Designing a minibinder against a pyridoxamine 5'-phosphate oxidase N-terminal domain-containing protein

Our target is a pyridoxamine 5'-phosphate oxidase N-terminal domain-containing protein from Acidobacteriota.

Here is the target sequence used: MARLPTKMKRFCDEQKLLRLAYVDRQGYPRVMPLWFVRLGEQFIVGTEASSIKWRHLRRRPKVGWVIDGGTQAEGYLGVSFWGTAEPVTDRRLHRRAFRALGMKYFGSTDHPTFLELYAQPESILIRLTPRRFFTWDYTS

And here is the starting binder: MLTPDEQKEQRLAEEGVEAMARGDPEPLIALYRAYSESKDPREKAVLKRAIKRVIQTLKERMRQ

The two are predicted to dock like this:
Amino acid sequence: MARLPTKMKRFCDEQKLLRLAYVDRQGYPRVMPLWFVRLGEQFIVGTEASSIKWRHLRRRPKVGWVIDGGTQAEGYLGVSFWGTAEPVTDRRLHRRAFRALGMKYFGSTDHPTFLELYAQPESILIRLTPRRFFTWDYTS
Amino acid sequence: MLTPDEQKEQRLAEEGVEAMARGDPEPLIALYRAYSESKDPREKAVLKRAIKRVIQTLKERMRQ
């Protein structure tokens, strides 16, 4: 699989949301906006171990996600991925992702709201590994 | 019917949640700053409740 172009990696890092698509127990597609960080070729999102989305993802790890943006004035661009969701169990990766999330969304790993969301016993991180992707870029 | 303090609390919390949902931390950071700097106990209480509502709403969304 080709790697994301540098422009698209920068674009993803500038966006605040990805839209994660997964399949529920009844076979329906579900889609949710989530905060994320990119680490290399992978994307990390946070949730809680008891969350509805994790209940489904744990059993049905094949997922899709989209990161898109732009404006009418500048043109629109984005990337659509499909791949797999897995829990982050590697301690070093977890620490890197935790730190990156704090910096991206709170400007700090010590902010009290960040800790309430990401540093609780029920907090987990999920690694999204692309198998394939498709990009579009209508910017000048 | 909401009191003026409850209306302010609700507006501030909604603004904080909406901004954080879009990845903009500044309204929430501003709430923490205003709380820290206020010398008015009534204003501090409103700000504290607004901050708590932002946190609760973000946690509820994370559970979905």

Every structure and outcome that follows is a computational prediction, and none has been tested by experiment.

The starting binder is our first reference. Carrying G23R, Y32A and I55M, it is predicted to bind far worse, and no reliable bound arrangement emerges. In the reference, Tyr32 on the binder's second helix rests against target His111 and Pro112 and hydrogen bonds to Thr113. Alanine gives up that ring and hydroxyl, but loop residue Gly23 and third-helix Ile55 change too, so we cannot assign blame.

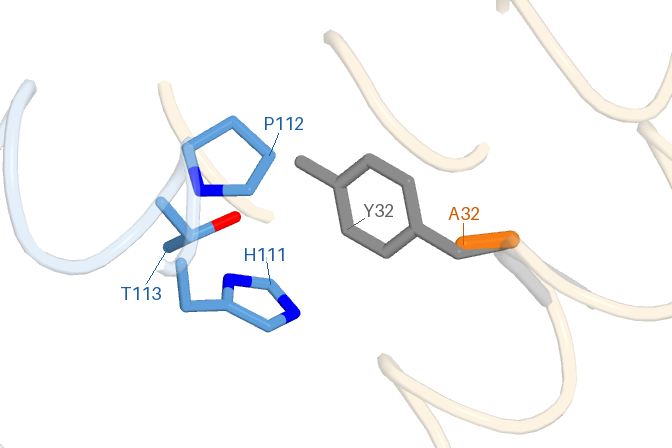
Y32A is overlaid on the reference pose near target His111, Pro112 and Thr113, with the old side chain gray, the new one orange and target residues blue. In every panel, a dashed line is a polar contact in that particular model; the discussion ignores those that don't recur across predictions.

If we introduce G23E, L28Q and Y32H, we see much looser predicted binding, again with no dependable placement. Binder Gly23 originally grazes target Lys16 and Tyr105, while binder Leu28 and Tyr32 both meet target Thr113. Crowding the loop and making this helix face more polar could both contribute.

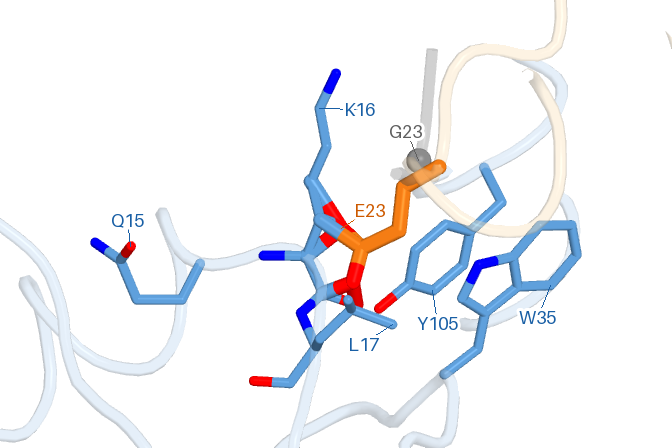
G23E is shown with target Lys16, Leu17, Trp35 and Tyr105.

For I55V, predicted binding to the target is higher, and this variant becomes the reference. Valine, one carbon smaller, keeps isoleucine's contacts with target Thr113 and Glu116. One helical turn away, binder Lys59 gains a salt bridge to Glu116, so the trimming may give that charged pair room to meet.

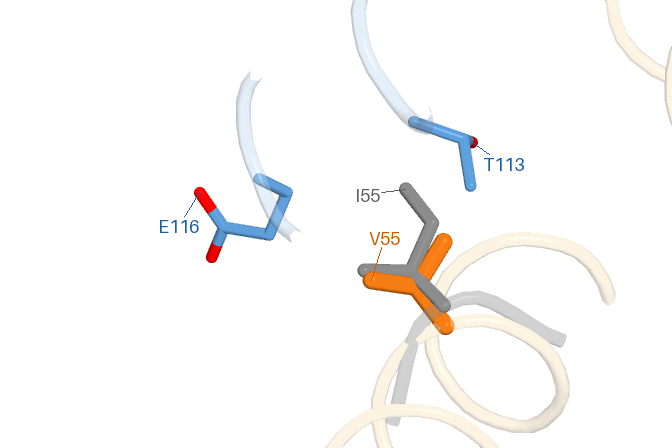
I55V is shown beside target Thr113 and Glu116.

After E18A, Y32Q and L58M, the binder is expected to bind tighter, and all three substitutions enter the reference. Binder position 18, on the first helix, has no lasting target contact before or after. Gln32 trades tyrosine's ring packing for hydrogen bonds to both His111 and Thr113 of the target, a natural role for an amide. Met58 meets target Leu117 more lightly than leucine does. Elsewhere, binder Ile29 picks up target His111, while binder Met20 and Val55 lose target Phe106 and Thr113, respectively. No single substitution can claim the gain.

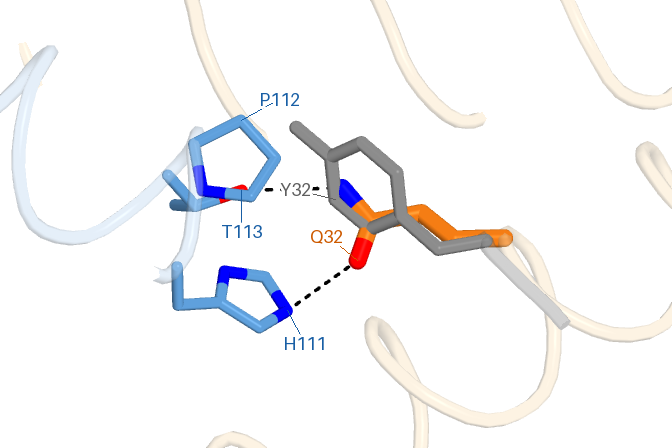
Y32Q is shown with target His111, Pro112 and Thr113.

Carrying K59L and M62R, both on the third helix, the binder is computed to bind far worse than the reference, and it docks differently. Met62 normally nestles among target Gly46, Thr47, Glu48, Leu117 and Tyr118, with backbone hydrogen bonds to Thr47 and Lys53. Arg62 instead pairs with target Asp110. Leu59 lies against target Pro112 and cannot keep lysine's salt bridge. Plausibly, the partly hydrophobic methionine site suits a charge poorly, and the lost ion pair adds to the cost.

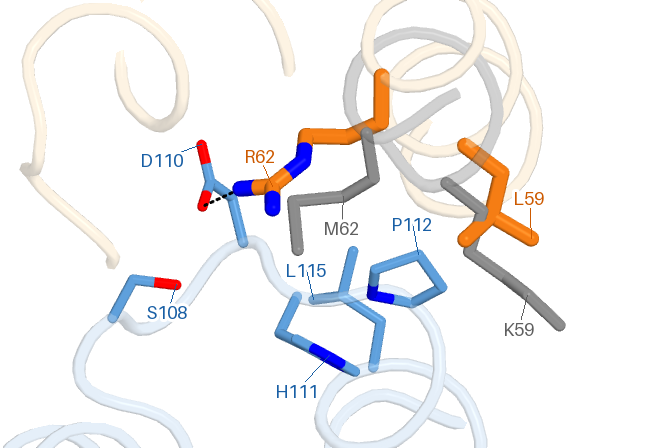
M62R and K59L are shown near target Asp110, His111 and Pro112, with the reference binder overlaid on the variant's pose.

If we introduce R22W, we see looser predicted binding. Arg22, on the binder's first helix, brushes target Lys16 and Leu17, and tryptophan presses more fully against Leu17. That added packing brings no overall benefit, and the contacts do not explain the decline.

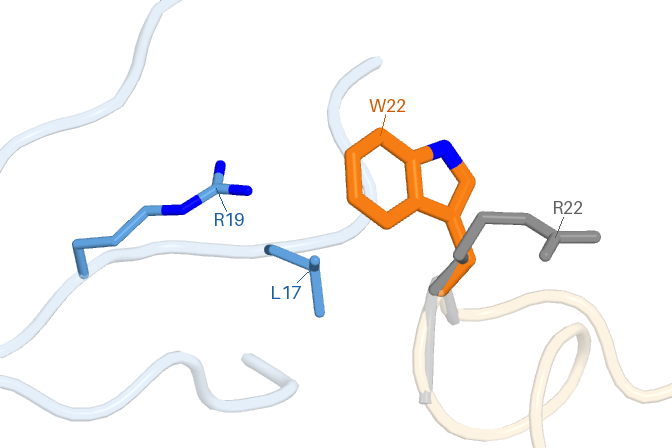
R22W is shown beside target Leu17 and Arg19.

For A21L, G23N and L28F, modelled binding is much lower, and the binder shifts. Its positions 21 and 23 lose their light target contacts, and Phe28 meets target Trp35 and Phe106 in place of leucine's partner, Thr113. Binder Asp24 and Glu26 now engage target Lys16, but binder Met20 loses its packing and backbone hydrogen bond with Trp35, and binder Pro25 leaves target Tyr105. The larger side chains may push the binder off its seat on this aromatic patch.

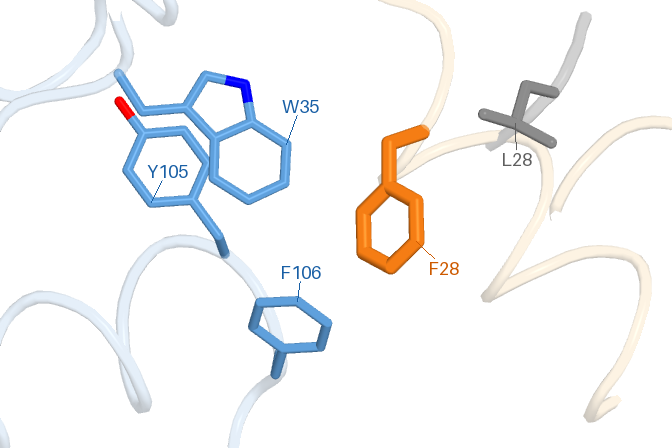
L28F is shown near target Trp35, Tyr105 and Phe106, with the reference binder overlaid on the variant's pose.

After A21L and R42E, the binder is expected to bind about as before, so we keep the reference. Leu21 skims target Leu17 just as alanine does, and binder position 42, on the third helix, has no persistent contact either way. This suggests that A21L is not the main trouble in the previous variant.

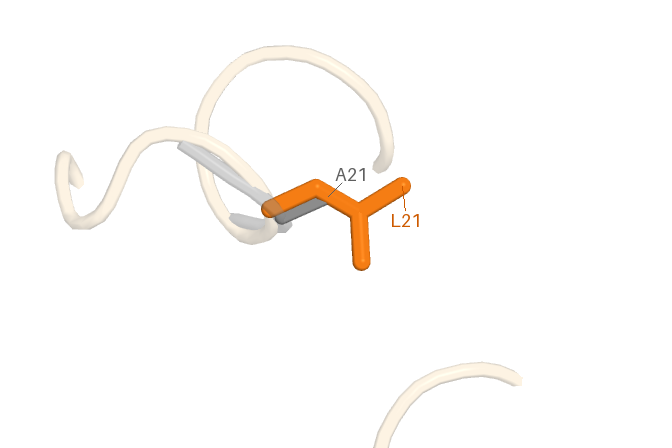
A21L is shown with no target residue close enough to draw.

Carrying R22Y, R61K and M62P, the binder is predicted to bind far worse and adopts a different pose. None of the new residues holds a target contact, so the light touches of binder Arg22 and Arg61 vanish along with the whole Met62 network. Proline lacks a backbone amide hydrogen and may distort the helix end, although this variant does not isolate it.

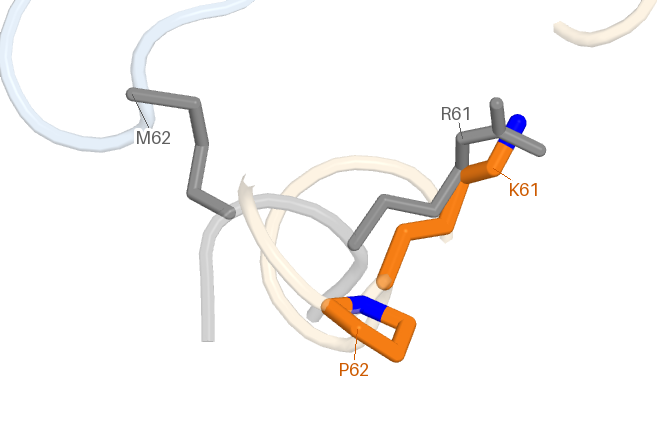
M62P and R61K are shown with the reference binder overlaid on the variant's pose and no target residue near enough to draw.

If we introduce P25A, we see roughly steady predicted binding, and the reference stays. Pro25, on the binder's second helix, lies against target Tyr105 and Phe106, whereas alanine keeps only Phe106. A small nonpolar side chain seems to be enough here.

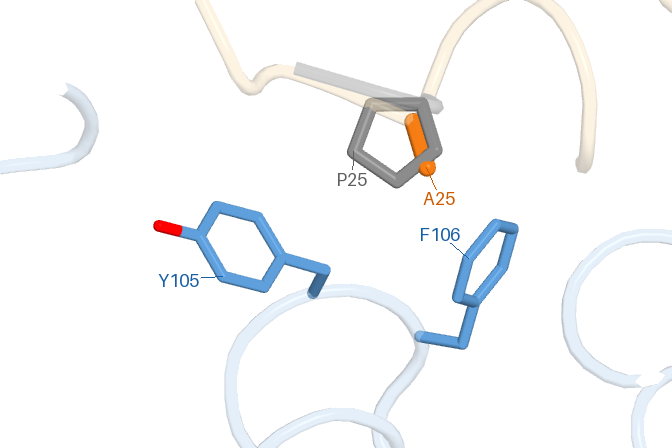
P25A is shown beside target Tyr105 and Phe106.

For G23R and R61L, computed binding is much lower. Where glycine only skims the surface, Arg23 lies against target Leu17, Pro33 and Trp35 and makes a backbone hydrogen bond to Trp35. Leu61 keeps a faint contact with target Lys53. Binder Asp24, Pro25 and Ile29 gain contacts too. However, binder Met20 loses its hydrogen bond to Trp35, Gln32 loses its bond to target His111, and Met62 leaves target Gly46. The new contacts may be displacing more valuable ones.

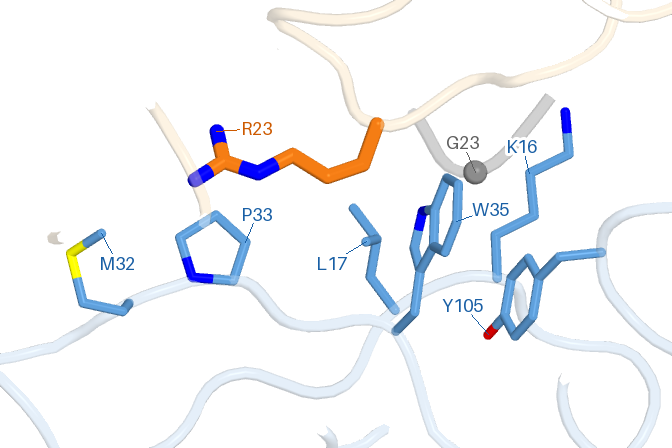
G23R is shown with target Lys16, Leu17, Pro33 and Trp35.

After R22D, the binder is expected to bind more loosely. Aspartate brushes target Lys16 and Leu17 just as arginine does, so the contacts offer no explanation. Since tryptophan also does worse here, arginine may contribute something neither supplies, perhaps its positive charge or its strong preference for a helix.

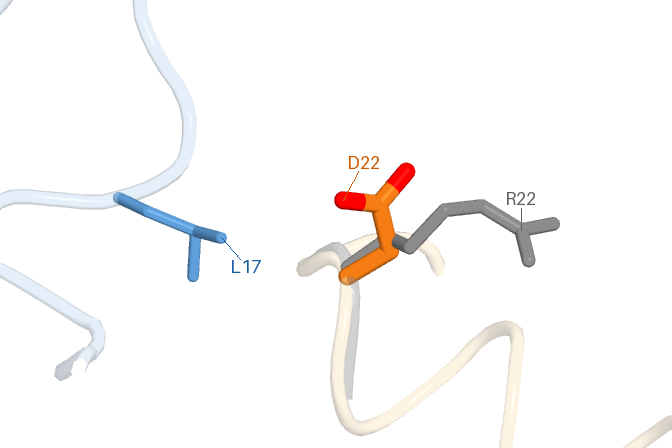
R22D is shown beside target Leu17.

Carrying G23E and K59P, the binder is predicted to bind far worse than the reference and cannot be placed reliably. Glutamate adds bulk and charge where binder Gly23 approaches target Leu17, Trp35 and Tyr105. Proline removes the lysine that pairs with target Glu116 and may kink the third helix. Either could be responsible.

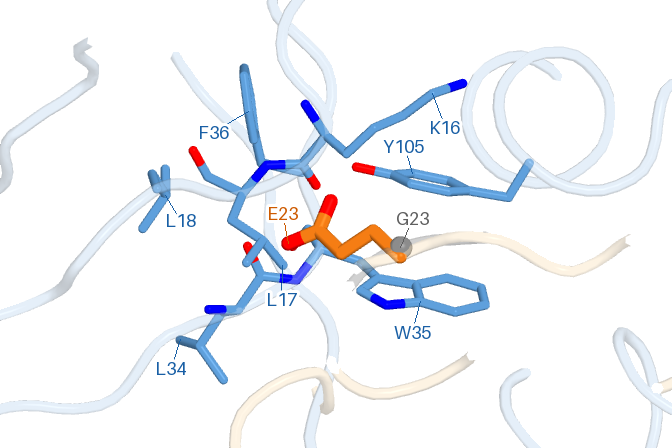
G23E is overlaid on the reference pose near target Lys16, Leu17, Trp35 and Tyr105.

If we introduce G23N, L28M and Q64I, we see much looser predicted binding, with no trustworthy arrangement to inspect. In the reference, binder Leu28 meets target Thr113, and the terminal Gln64 bonds backbone to backbone with target Ile52 and Lys53. Isoleucine could in principle keep those bonds, so suspicion falls again on replacing Gly23, though without proof.

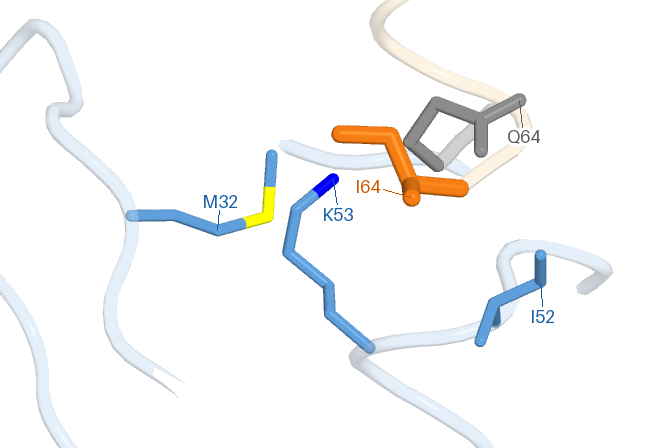
Q64I is overlaid on the reference pose near target Met32, Ile52 and Lys53.

For P25A and L28A, predicted binding is higher, and this variant becomes the reference. Ala25 keeps target Phe106 but not Tyr105, and Ala28 gives up leucine's contact with target Thr113. Binder Ile29 moves from target His111 to Phe106, while binder Gln32 exchanges its hydrogen bonds for packing against target His111 and Pro112. Because P25A alone changes little, the gain points to L28A, at least alongside Ala25. Less bulk may let the second helix settle more comfortably.

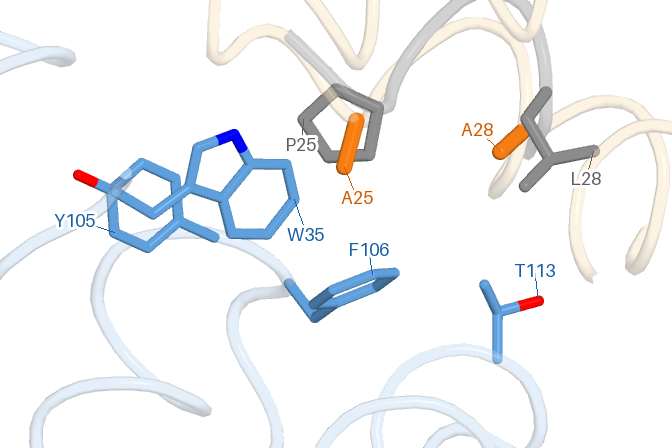
P25A and L28A are shown with target Trp35, Tyr105, Phe106 and Thr113.

After R61Q, the binder is expected to bind about as before, and the substitution is not kept. Both side chains only graze target Lys53, which suggests that this third-helix position does not need its charge.

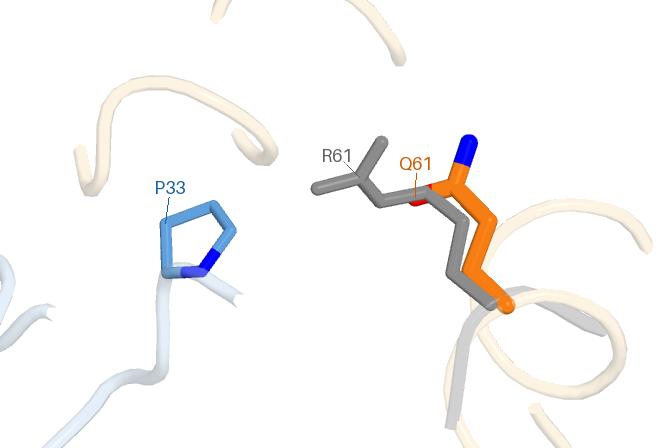
R61Q is shown beside target Pro33.

The best design overall carries E18A, P25A, L28A, Y32Q, I55V and L58M. It is predicted to bind far better than the starting binder, with a confidently modelled interface.

Here is its sequence: MLTPDEQKEQRLAEEGVAAMARGDAEPAIALQRAYSESKDPREKAVLKRAIKRVVQTMKERMRQ

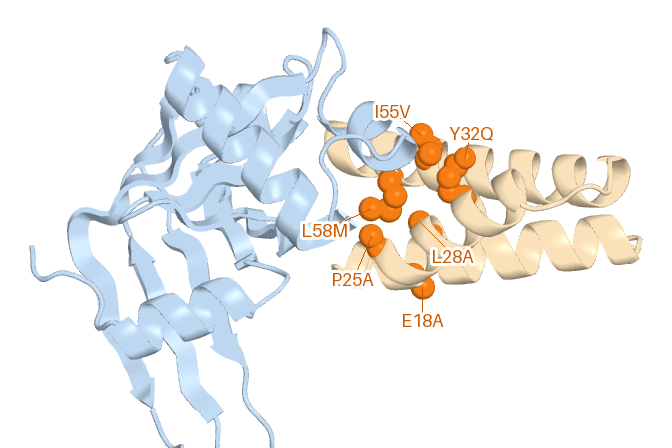
The whole final complex is shown with the target pale blue, the binder pale orange and side chains that differ from the start as orange spheres.

So what does this target want? At its aromatic patch, the predictions favor binder Met20 against target Trp35, with its backbone hydrogen bond intact, and nonpolar Ala25 and Ile29 against target Phe106. They favor small residues nearby, with alanine at binder position 28 and glycine at 23. Every variant replacing that glycine fares far worse, although none changes it alone. The preferred design also keeps Arg22 and sets Gln32 against target His111 and Pro112.

On the binder's third helix, the predictions favor compact Val55 against target Thr113 and Glu116, hydrophobic Met58 and Met62 around target Leu117, and a positive Lys59, which finally pairs with target Glu48 and Glu122. Binder Arg63 also pairs with Glu48, and the binder's last two residues form backbone bonds along target Ile52 and Lys53. Binder positions 21, 42 and 61 appear more forgiving. The predictions argue against bulk at 23 and 28, against proline or a change of charge at 59 and 62, and against adding contacts that unseat Met20 or Met62.